The surface that this nanobody covered on YafP, a putative bacterial N-acetyltransferase, was built from several helices, neighbouring strands and the loops between them. It offered a mixture of aromatic rings, aliphatic side chains, charged groups and backbone atoms available for hydrogen bonding.

Target sequence: MEYRVRHSITDAEDVSMLSRLMHESVHGVADSAYSAEERAAWSPAPRDGEEARERFAGQHVWIAEDDEGPCAFMTLKDDGYLDFAYALPRAAGRGAAGRVYDALEAWARAEGVGTLTSDISLVARPFMEKRGWHVLRKQENVVGEVILINFRMEKNLSAEV

Starting nanobody sequence: QVQLQESGGGLVQPGGSLRLSCAASGSISSIIALGWYRQVPGKERELVATIASSGTTKFADSARGRFTISRGNAKNTVYLQMNNLKPEDTAVYYCWSLQNFSTLRQTWGQGTQVTVSS

This is the structural model for those sequences.
């Protein structure tokens, strides 16, 4: 499958589409690593409106598209925080996330970002480790009776060879 | 961004009661859980109680039956009512919040001292 990757600053139309992609990704790709109850705590419904716009505001976004449309995306804040990273089930394990990530990292290096950081899910951790990220700490996120595990991770871009 | 400000700590005698308050400000619409952790010097922070946006609560075993947790108006304030306090409840109590529109991120208050002694 060949993917087209585009880069932009997130706008209102993107927010609705990205929120839906996130929700579908959580409930599709993550189900092998998380229970239905854990997924519901993570994303009970797609978010939109003013709350969603606030969370995406001013971030750079990279979106992979296939013949059926947008299927994977990542976002980066100006300080190097990778805020969103999701792929639909049809794109999972098929290289879309890698294409999106490569574009994001290339941009970050060109812009002089020294370190990338994020709070990375159990599912995404192997993907990030293969790309040179390392775990700083394991985190327990309590939501009612559910505990969601993620990891603070980073990659130093300044240490080039 | 979310900021958390605790109040209500202090000195209390064994068997007494204390009510902690925490006010959240900033991007509070992203908060999906609020709660309290505590820390004794030399030990790791430990859960005391949490309350999710749904209203579902969780308590540490040491707190169950003695402490209650509740939310104030507009999901931006959380209270911890501590009854029948014991010397082992002496700790710094931290307000804690969890935000979720993207990654799950935790935010911590500065802490308020609770001392239970005669």
């Amino acid at each position: 499958m060949e993917y087209r990757v585009r880069h932009s600053i997130t706008d209102a139309e993107d927010v609705s589409m990205l929120s839906r992609l996130m929700h579908e990704s959580v409930h599709g790709v993550a189900d092998s690593a998380y229970s239905a109850e854990e997924r519901a705590a993570w994303s009970p419904a797609p978010r939109d409106g003013e709350e969603a716009r606030e969370r995406f505001a001013g971030q750079h976004v990279w979106i992979a598209e296939d013949d059926e449309g947008p299927c994977a995306f990542m976002t980066l804040k100006d300080d190097g925080y990778l805020d969103f990273a999701y792929a639909l089930p049809r794109a999972a394990g098929r290289g879309a996330a890698g294409r999106v990530y490569d574009a994001l990292e290339a941009w970050a290096r060109a812009e002089g970002v020294g370190t990338l950081t994020s709070d990375i899910s159990l599912v995404a951790r192997p993907f990030m480790e293969k790309r040179g990220w390392h775990v700083l700490r394991k985190q327990e996120n309590v939501v009612g009776e559910v505990i969601l595990i993620n990891f603070r991770m980073e990659k130093n871009l300044s240490a080039e060879v | 961004q979310v900021q958390l400000q605790e109040s209500g700590g202090g000195l209390v005698q064994p068997g007494g009661s204390l009510r902690l308050s925490c006010a959240a400000s900033g991007s509070i619409s992203s908060i999906i859980a609020l709660g309290w952790y505590r820390q004794v010097p030399g030990k790791e922070r430990e859960l005391v109680a949490t309350i999710a946006s749904s209203g579902t609560t969780k308590f540490a075993d040491s707190a169950r039956g003695r402490f209650t947790i509740s939310r104030g108006n507009a999901k931006n304030t959380v209270y911890l009512q501590m009854n029948n306090l014991k010397p082992e409840d002496t700790a710094v109590y931290y307000c804690w919040s969890l935000q979720n529109f993207s990654t799950l991120r935790q935010t911590w208050g500065q802490g308020t001292q609770v001392t239970v002694s005669s």

All structures and outcomes here were computed rather than measured, and real binding may differ. Residues are numbered sequentially along each chain, not by an antibody scheme. Each mutant was made from the best design so far, called the baseline, and compared with it.

With T103N, the binder was predicted to grip the target better. In CDR3, the third of the binder's recognition loops, Thr103 had hydrogen-bonded to target Tyr81 and rested against Asp119. Asn103 kept both contacts and added hydrogen bonds to target Ser118 and the backbone of Leu82 and Asp83. An amide reaches farther than a threonine hydroxyl and has separate donor and acceptor groups, which probably suited this cluster of polar partners. The backbone of binder Ser102 also gained a bond to target Trp42. This mutant became the baseline.

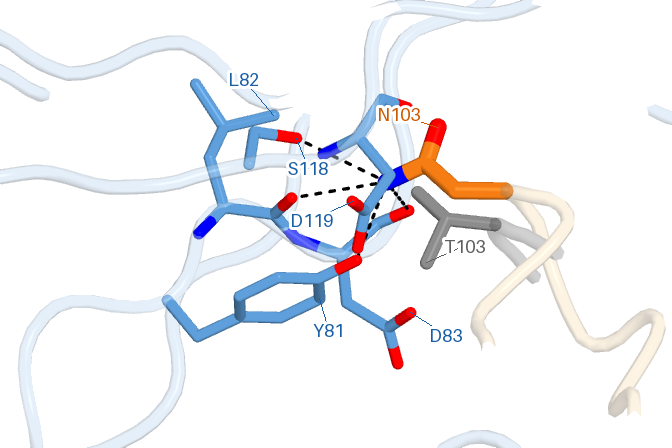
T103N beside target Tyr81, Leu82, Asp83, Ser118 and Asp119, with the old side chain in gray, the new one in orange and target residues in blue. Dashes in these pictures mark polar contacts in a single prediction; the description keeps to bonds found in a majority of the models.

Basically, S29T left predicted binding about where it was. Ser29, in CDR1, had only grazed target Arg47, Glu51 and Glu54, whereas threonine made a hydrogen bond to Glu51. Meanwhile, the backbone of binder Ser102 lost its bonds to target Trp42 and Tyr86. Gain and loss may have cancelled, and Ser29 stayed.

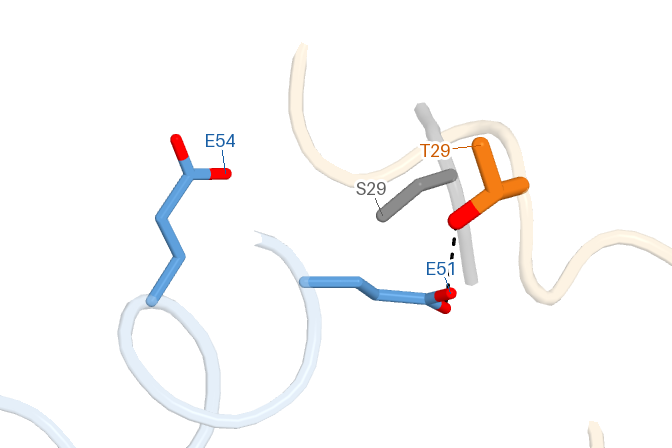
S29T with target Glu51 and Glu54.

Q99N was evaluated, and the binder was predicted to bind more strongly than the baseline. Neither glutamine nor asparagine at this CDR3 position made a lasting contact with the target. Elsewhere, binder Lys58 gained a salt bridge to target Glu145, and binder Arg105 regained one to target Asp119 that the starting design had shown. The shorter side chain may have acted indirectly, through the way the loop sat. Q99N was carried forward alongside T103N.

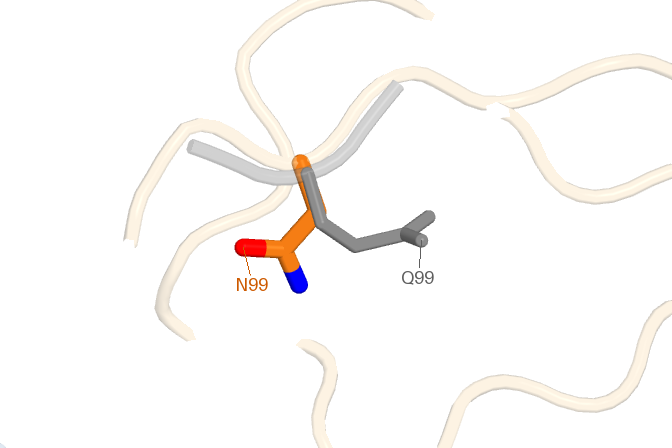
Q99N, with no target residue near enough to be drawn.

With L98Y+L104V, the modelled grip on the target was far worse. Both CDR3 leucines had lain against target Asn141, and Leu104 had also contacted target Trp42 and Leu148 while its backbone bonded to Asn150. The mutant could not be placed reliably, so its contacts were unknown. Tyrosine may have been too bulky, or valine too short, but the two effects could not be separated. Both leucines were retained.

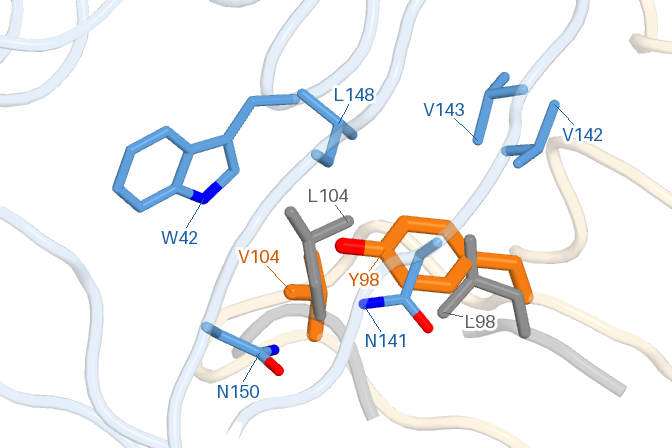
L98Y+L104V with target Trp42, Asn141, Val142, Val143, Leu148 and Asn150.

S30K pushed predicted binding sharply downward. Ser30, in CDR1, had skimmed target Arg47 and Glu51. Lysine leaned on Glu51 without forming a salt bridge, and the binder lost its bridge from Lys58 to target Glu145, along with hydrogen bonds from Asn100 to target Arg47 and from Ser102 to target Tyr86. A nearby glutamate does not guarantee a welcome for lysine: this patch also held arginines, which may have disfavored another long, positive side chain. The mutation was dropped.

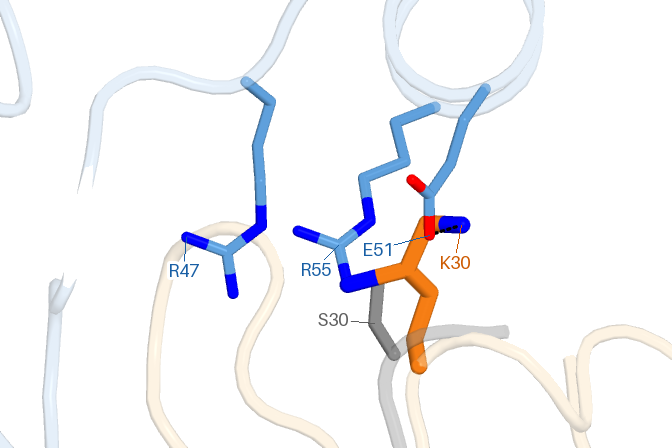
S30K with target Arg47, Glu51 and Arg55.

When A33N was evaluated, the binder was expected to bind more weakly than the baseline. Ala33, in CDR1, had been in marginal contact with target Val142, and asparagine formed a hydrogen bond to that residue's backbone. Binder Asn100 gained contact with target Trp42, but binder Ala52 came away from target Val143. A polar group must shed water to enter an interface, and beside two valines the new bond may not have repaid that cost. Ala33 was kept.

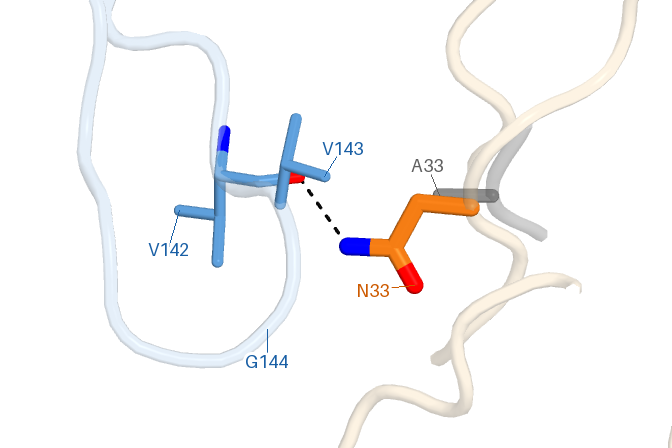
A33N with target Val142, Val143 and Gly144.

With I32G+S54G, the binder was predicted to hold the target more firmly. Ile32, in CDR1, had pressed against target Val143, which glycine only brushed. Position 54, in CDR2, had no persistent target contact before or after. The contacts therefore did not explain the gain. Glycine permits backbone angles that other residues resist and might have relaxed either loop, but neither mutation could be credited alone. Both entered the baseline.

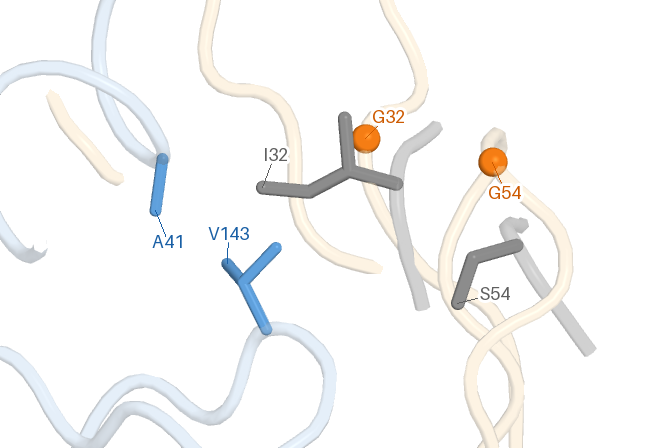
I32G+S54G with target Ala41 and Val143.

Basically, T50E+S102Y drove computed binding far downward. Thr50, in CDR2, had sat against target Val142. Ser102, in CDR3, had touched target Phe84, bonded to the backbone of Asp83, and used its own backbone to bond to Trp42 and Tyr86. No dependable arrangement emerged for the mutant complex. A charge beside a valine and a large ring in place of a closely surrounded serine were both plausible causes, and neither mutation was kept.

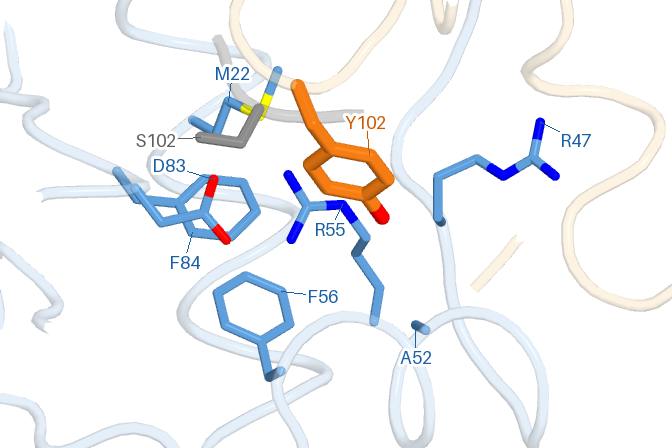
S102Y, from T50E+S102Y, with target residues including Met22, Arg55, Phe56, Asp83 and Phe84.

S30G+G32P was evaluated, and predicted binding was much weaker than the baseline's. Gly30 gave up the serine's faint contacts with target Arg47, Glu51 and Arg55, while Pro32, like glycine, hardly reached target Val143. Other losses were widespread: binder Ser29, Leu47 and Lys58 lost their interactions with target Glu51, Val142 and Glu145, respectively. Changing the flexibility of CDR1 at two places may have shifted how the whole binder sat. The baseline stood.

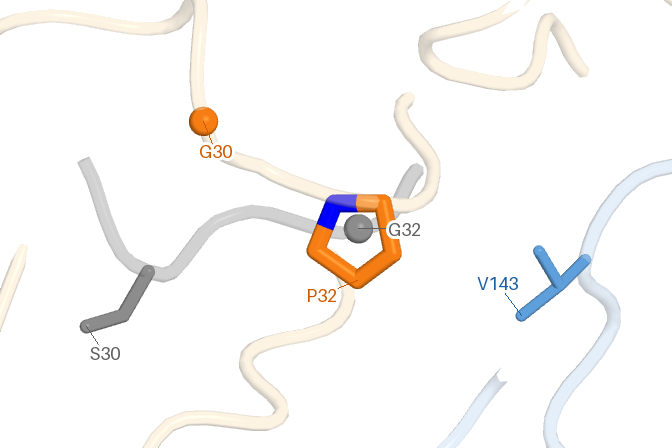
S30G+G32P near target Val143, with the old binder laid onto the new pose.

With F101L, the binder was expected to grip the target worse. Phe101, in CDR3, had nestled among target Met22, Arg47, Glu51, Ala52, Arg55, Phe56 and Phe84, with a backbone hydrogen bond to Arg55. Leucine kept only the packing against the arginines. Although new hydrogen bonds appeared elsewhere, binder Asn103 lost its bond to target Tyr81, and binder Arg105 its bridge to target Asp119. Hydrophobicity alone seemed insufficient, probably because a broad, flat ring filled this pocket more completely. Phe101 stayed.

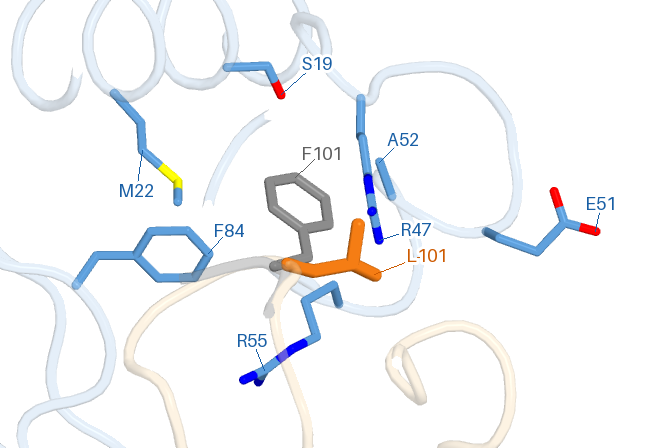
F101L with target residues including Met22, Arg47, Ala52, Arg55 and Phe84.

F101P sent predicted binding steeply downward. Proline lay against target Trp42 and kept none of the phenylalanine's contacts. Binder Ser29, Leu47 and Ala52 also lost their packing, though binder Asn103 and Gln106 gained some. Proline is compact and constrains the backbone, so it likely both emptied the pocket and altered the loop, consistent with a larger penalty than leucine's. It was not retained.

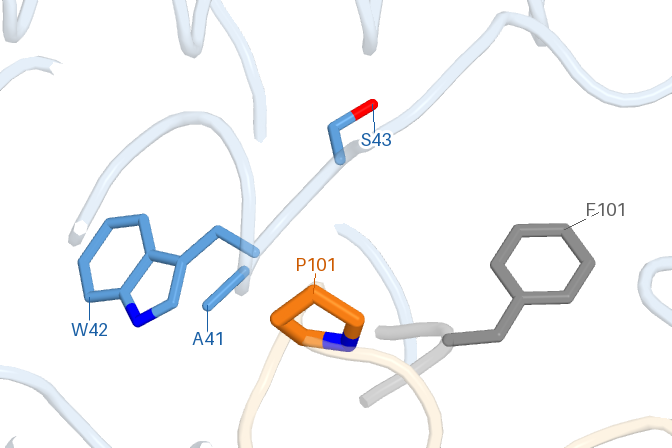
F101P near target Ala41, Trp42 and Ser43, with the old binder laid onto the new pose.

On evaluation, S102L was predicted to bind far more weakly than the baseline. Leucine preserved the backbone bonds to target Trp42 and Tyr86, but exchanged serine's bond to Asp83 and contact with Phe84 for packing against Arg55, Phe56 and Asp83. Around it, binder Phe101 parted from target Phe84, binder Leu104 from target Asn141, and binder Arg105 lost its salt bridge. The extra bulk probably displaced its neighbours, a reading that also fitted the earlier mutant carrying tyrosine here. Ser102 remained.

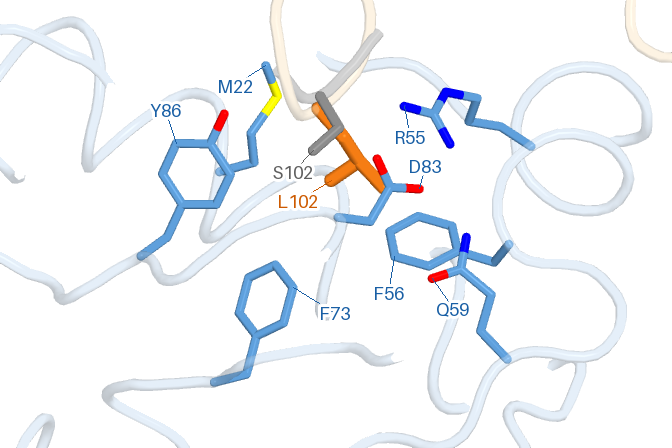
S102L with target residues including Arg55, Phe56, Asp83 and Tyr86.

With G32L+N100E, the computed grip was much poorer. Asn100, in CDR3, had hydrogen-bonded to target Arg47 and the backbone of Ala41 and Trp42. Glutamate replaced that network with salt bridges to target Arg47 and Arg55, while Leu32 made only glancing contacts. Binder Phe101 also lost touch with target Met22 and Ala52. A carboxylate cannot donate hydrogen bonds as an amide does, which may have mattered more than the complementary charge, although the leucine could have contributed too. The pair was discarded.

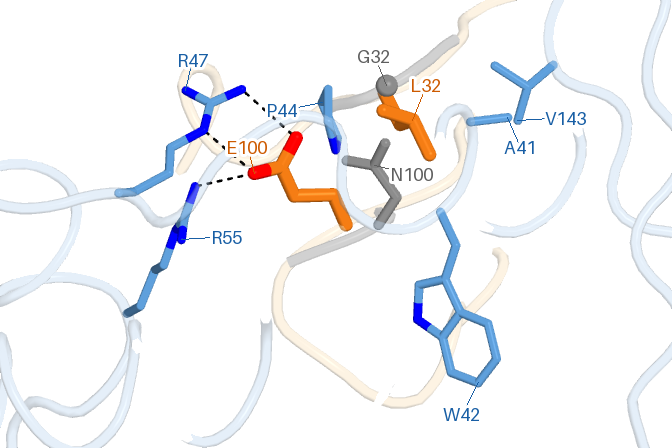
G32L+N100E with target Ala41, Trp42, Pro44, Arg47, Arg55 and Val143.

Basically, N100S+F101P pushed expected binding a long way down. Ser100 retained only the bond from its backbone to target Arg47, and Pro101 touched target Met22, Trp42 and Arg47 while leaving much of the phenylalanine's pocket. Binder Ser29, Leu47 and Ala52 again lost their packing. Because F101P alone had already carried a large penalty, this mutant said little about serine itself. Neither mutation was adopted.

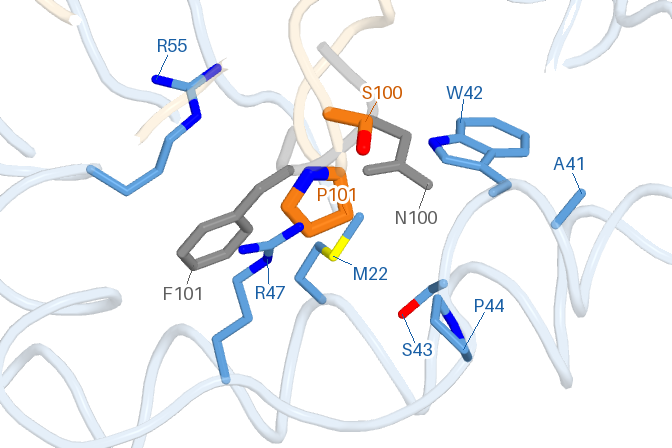
N100S+F101P with target residues including Met22, Ala41, Trp42, Arg47 and Arg55.

K58L was evaluated, and the binder was predicted to bind about as strongly as the baseline. This CDR2 position lost its salt bridge to target Glu145, and leucine only lightly met target Val142 and Gly144, while binder Thr56 gained contact with Glu145. That contact may have compensated, or the bridge may have been worth little, as is common where water competes for the charges. Lys58 was left in place.

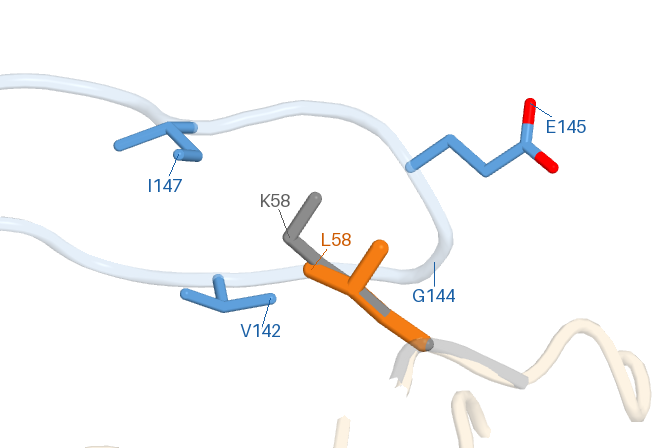
K58L with target Val142, Gly144, Glu145 and Ile147.

With G32P, the binder was predicted to grip the target far worse. Proline, like glycine, merely grazed target Val143. However, binder Ser29, Leu47 and Ala52 lost their packing against target Glu51, Val142 and Val143, even as binder Ser30 gained a bond to Glu51. Proline was thus enough to cause a large drop without S30G, probably by restricting the CDR1 backbone. Gly32 was kept.

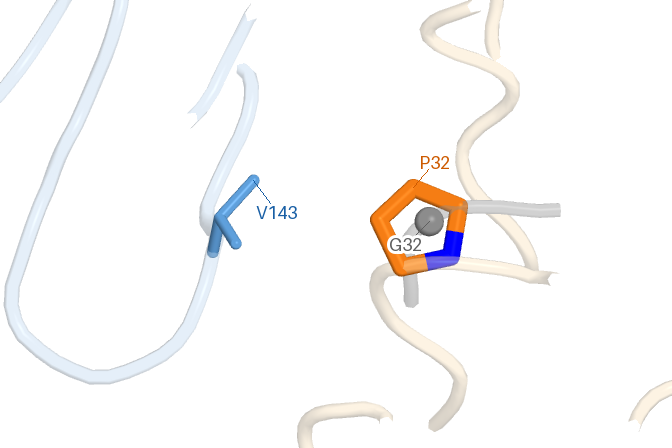
G32P with target Val143.

The best design overall carried I32G+S54G+Q99N+T103N. It was predicted to bind far better than the starting nanobody, and its interface was modelled with confidence.

Final sequence: QVQLQESGGGLVQPGGSLRLSCAASGSISSIGALGWYRQVPGKERELVATIASGGTTKFADSARGRFTISRGNAKNTVYLQMNNLKPEDTAVYYCWSLNNFSNLRQTWGQGTQVTVSS

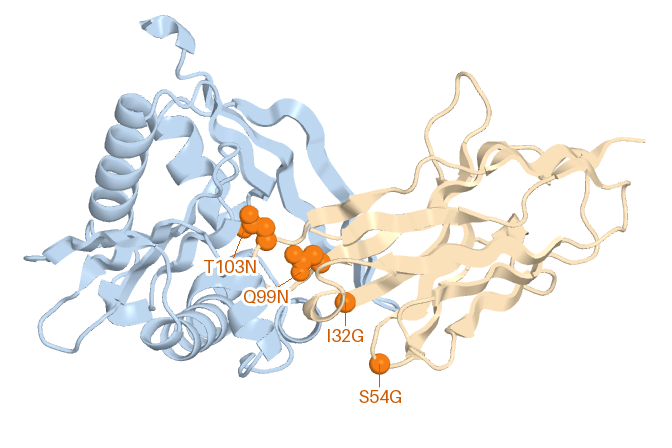
The whole final complex, with the target in pale blue, the binder in pale orange and the side chains that differ from the start as orange spheres.

Taken together, the predictions favored an interface carried by the binder's CDR3. They preferred an aromatic ring at 101 for the pocket around target Met22, Arg55 and Phe84, a small polar serine at 102, and asparagine at 103 for the polar groups around target Tyr81 and Ser118. The amide of binder Asn100 and the leucines at 98 and 104 also appeared worth keeping, although they were changed only in pairs. A second patch set binder Leu47, Thr50, Ala52 and Trp96 against target Val142 and Val143. Where direct contact was sparse, the predictions favored binder Asn99 and the glycines at 32 and 54 taken together, while Thr29 and Leu58 were each tolerated.

They disfavored proline at binder positions 32 and 101, leucine in place of the ring at 101, bulk at 102, lysine at 30 and asparagine at 33. Above all, they favored keeping the existing fit intact, since a new hydrogen bond or salt bridge often failed to help when established contacts were lost around it.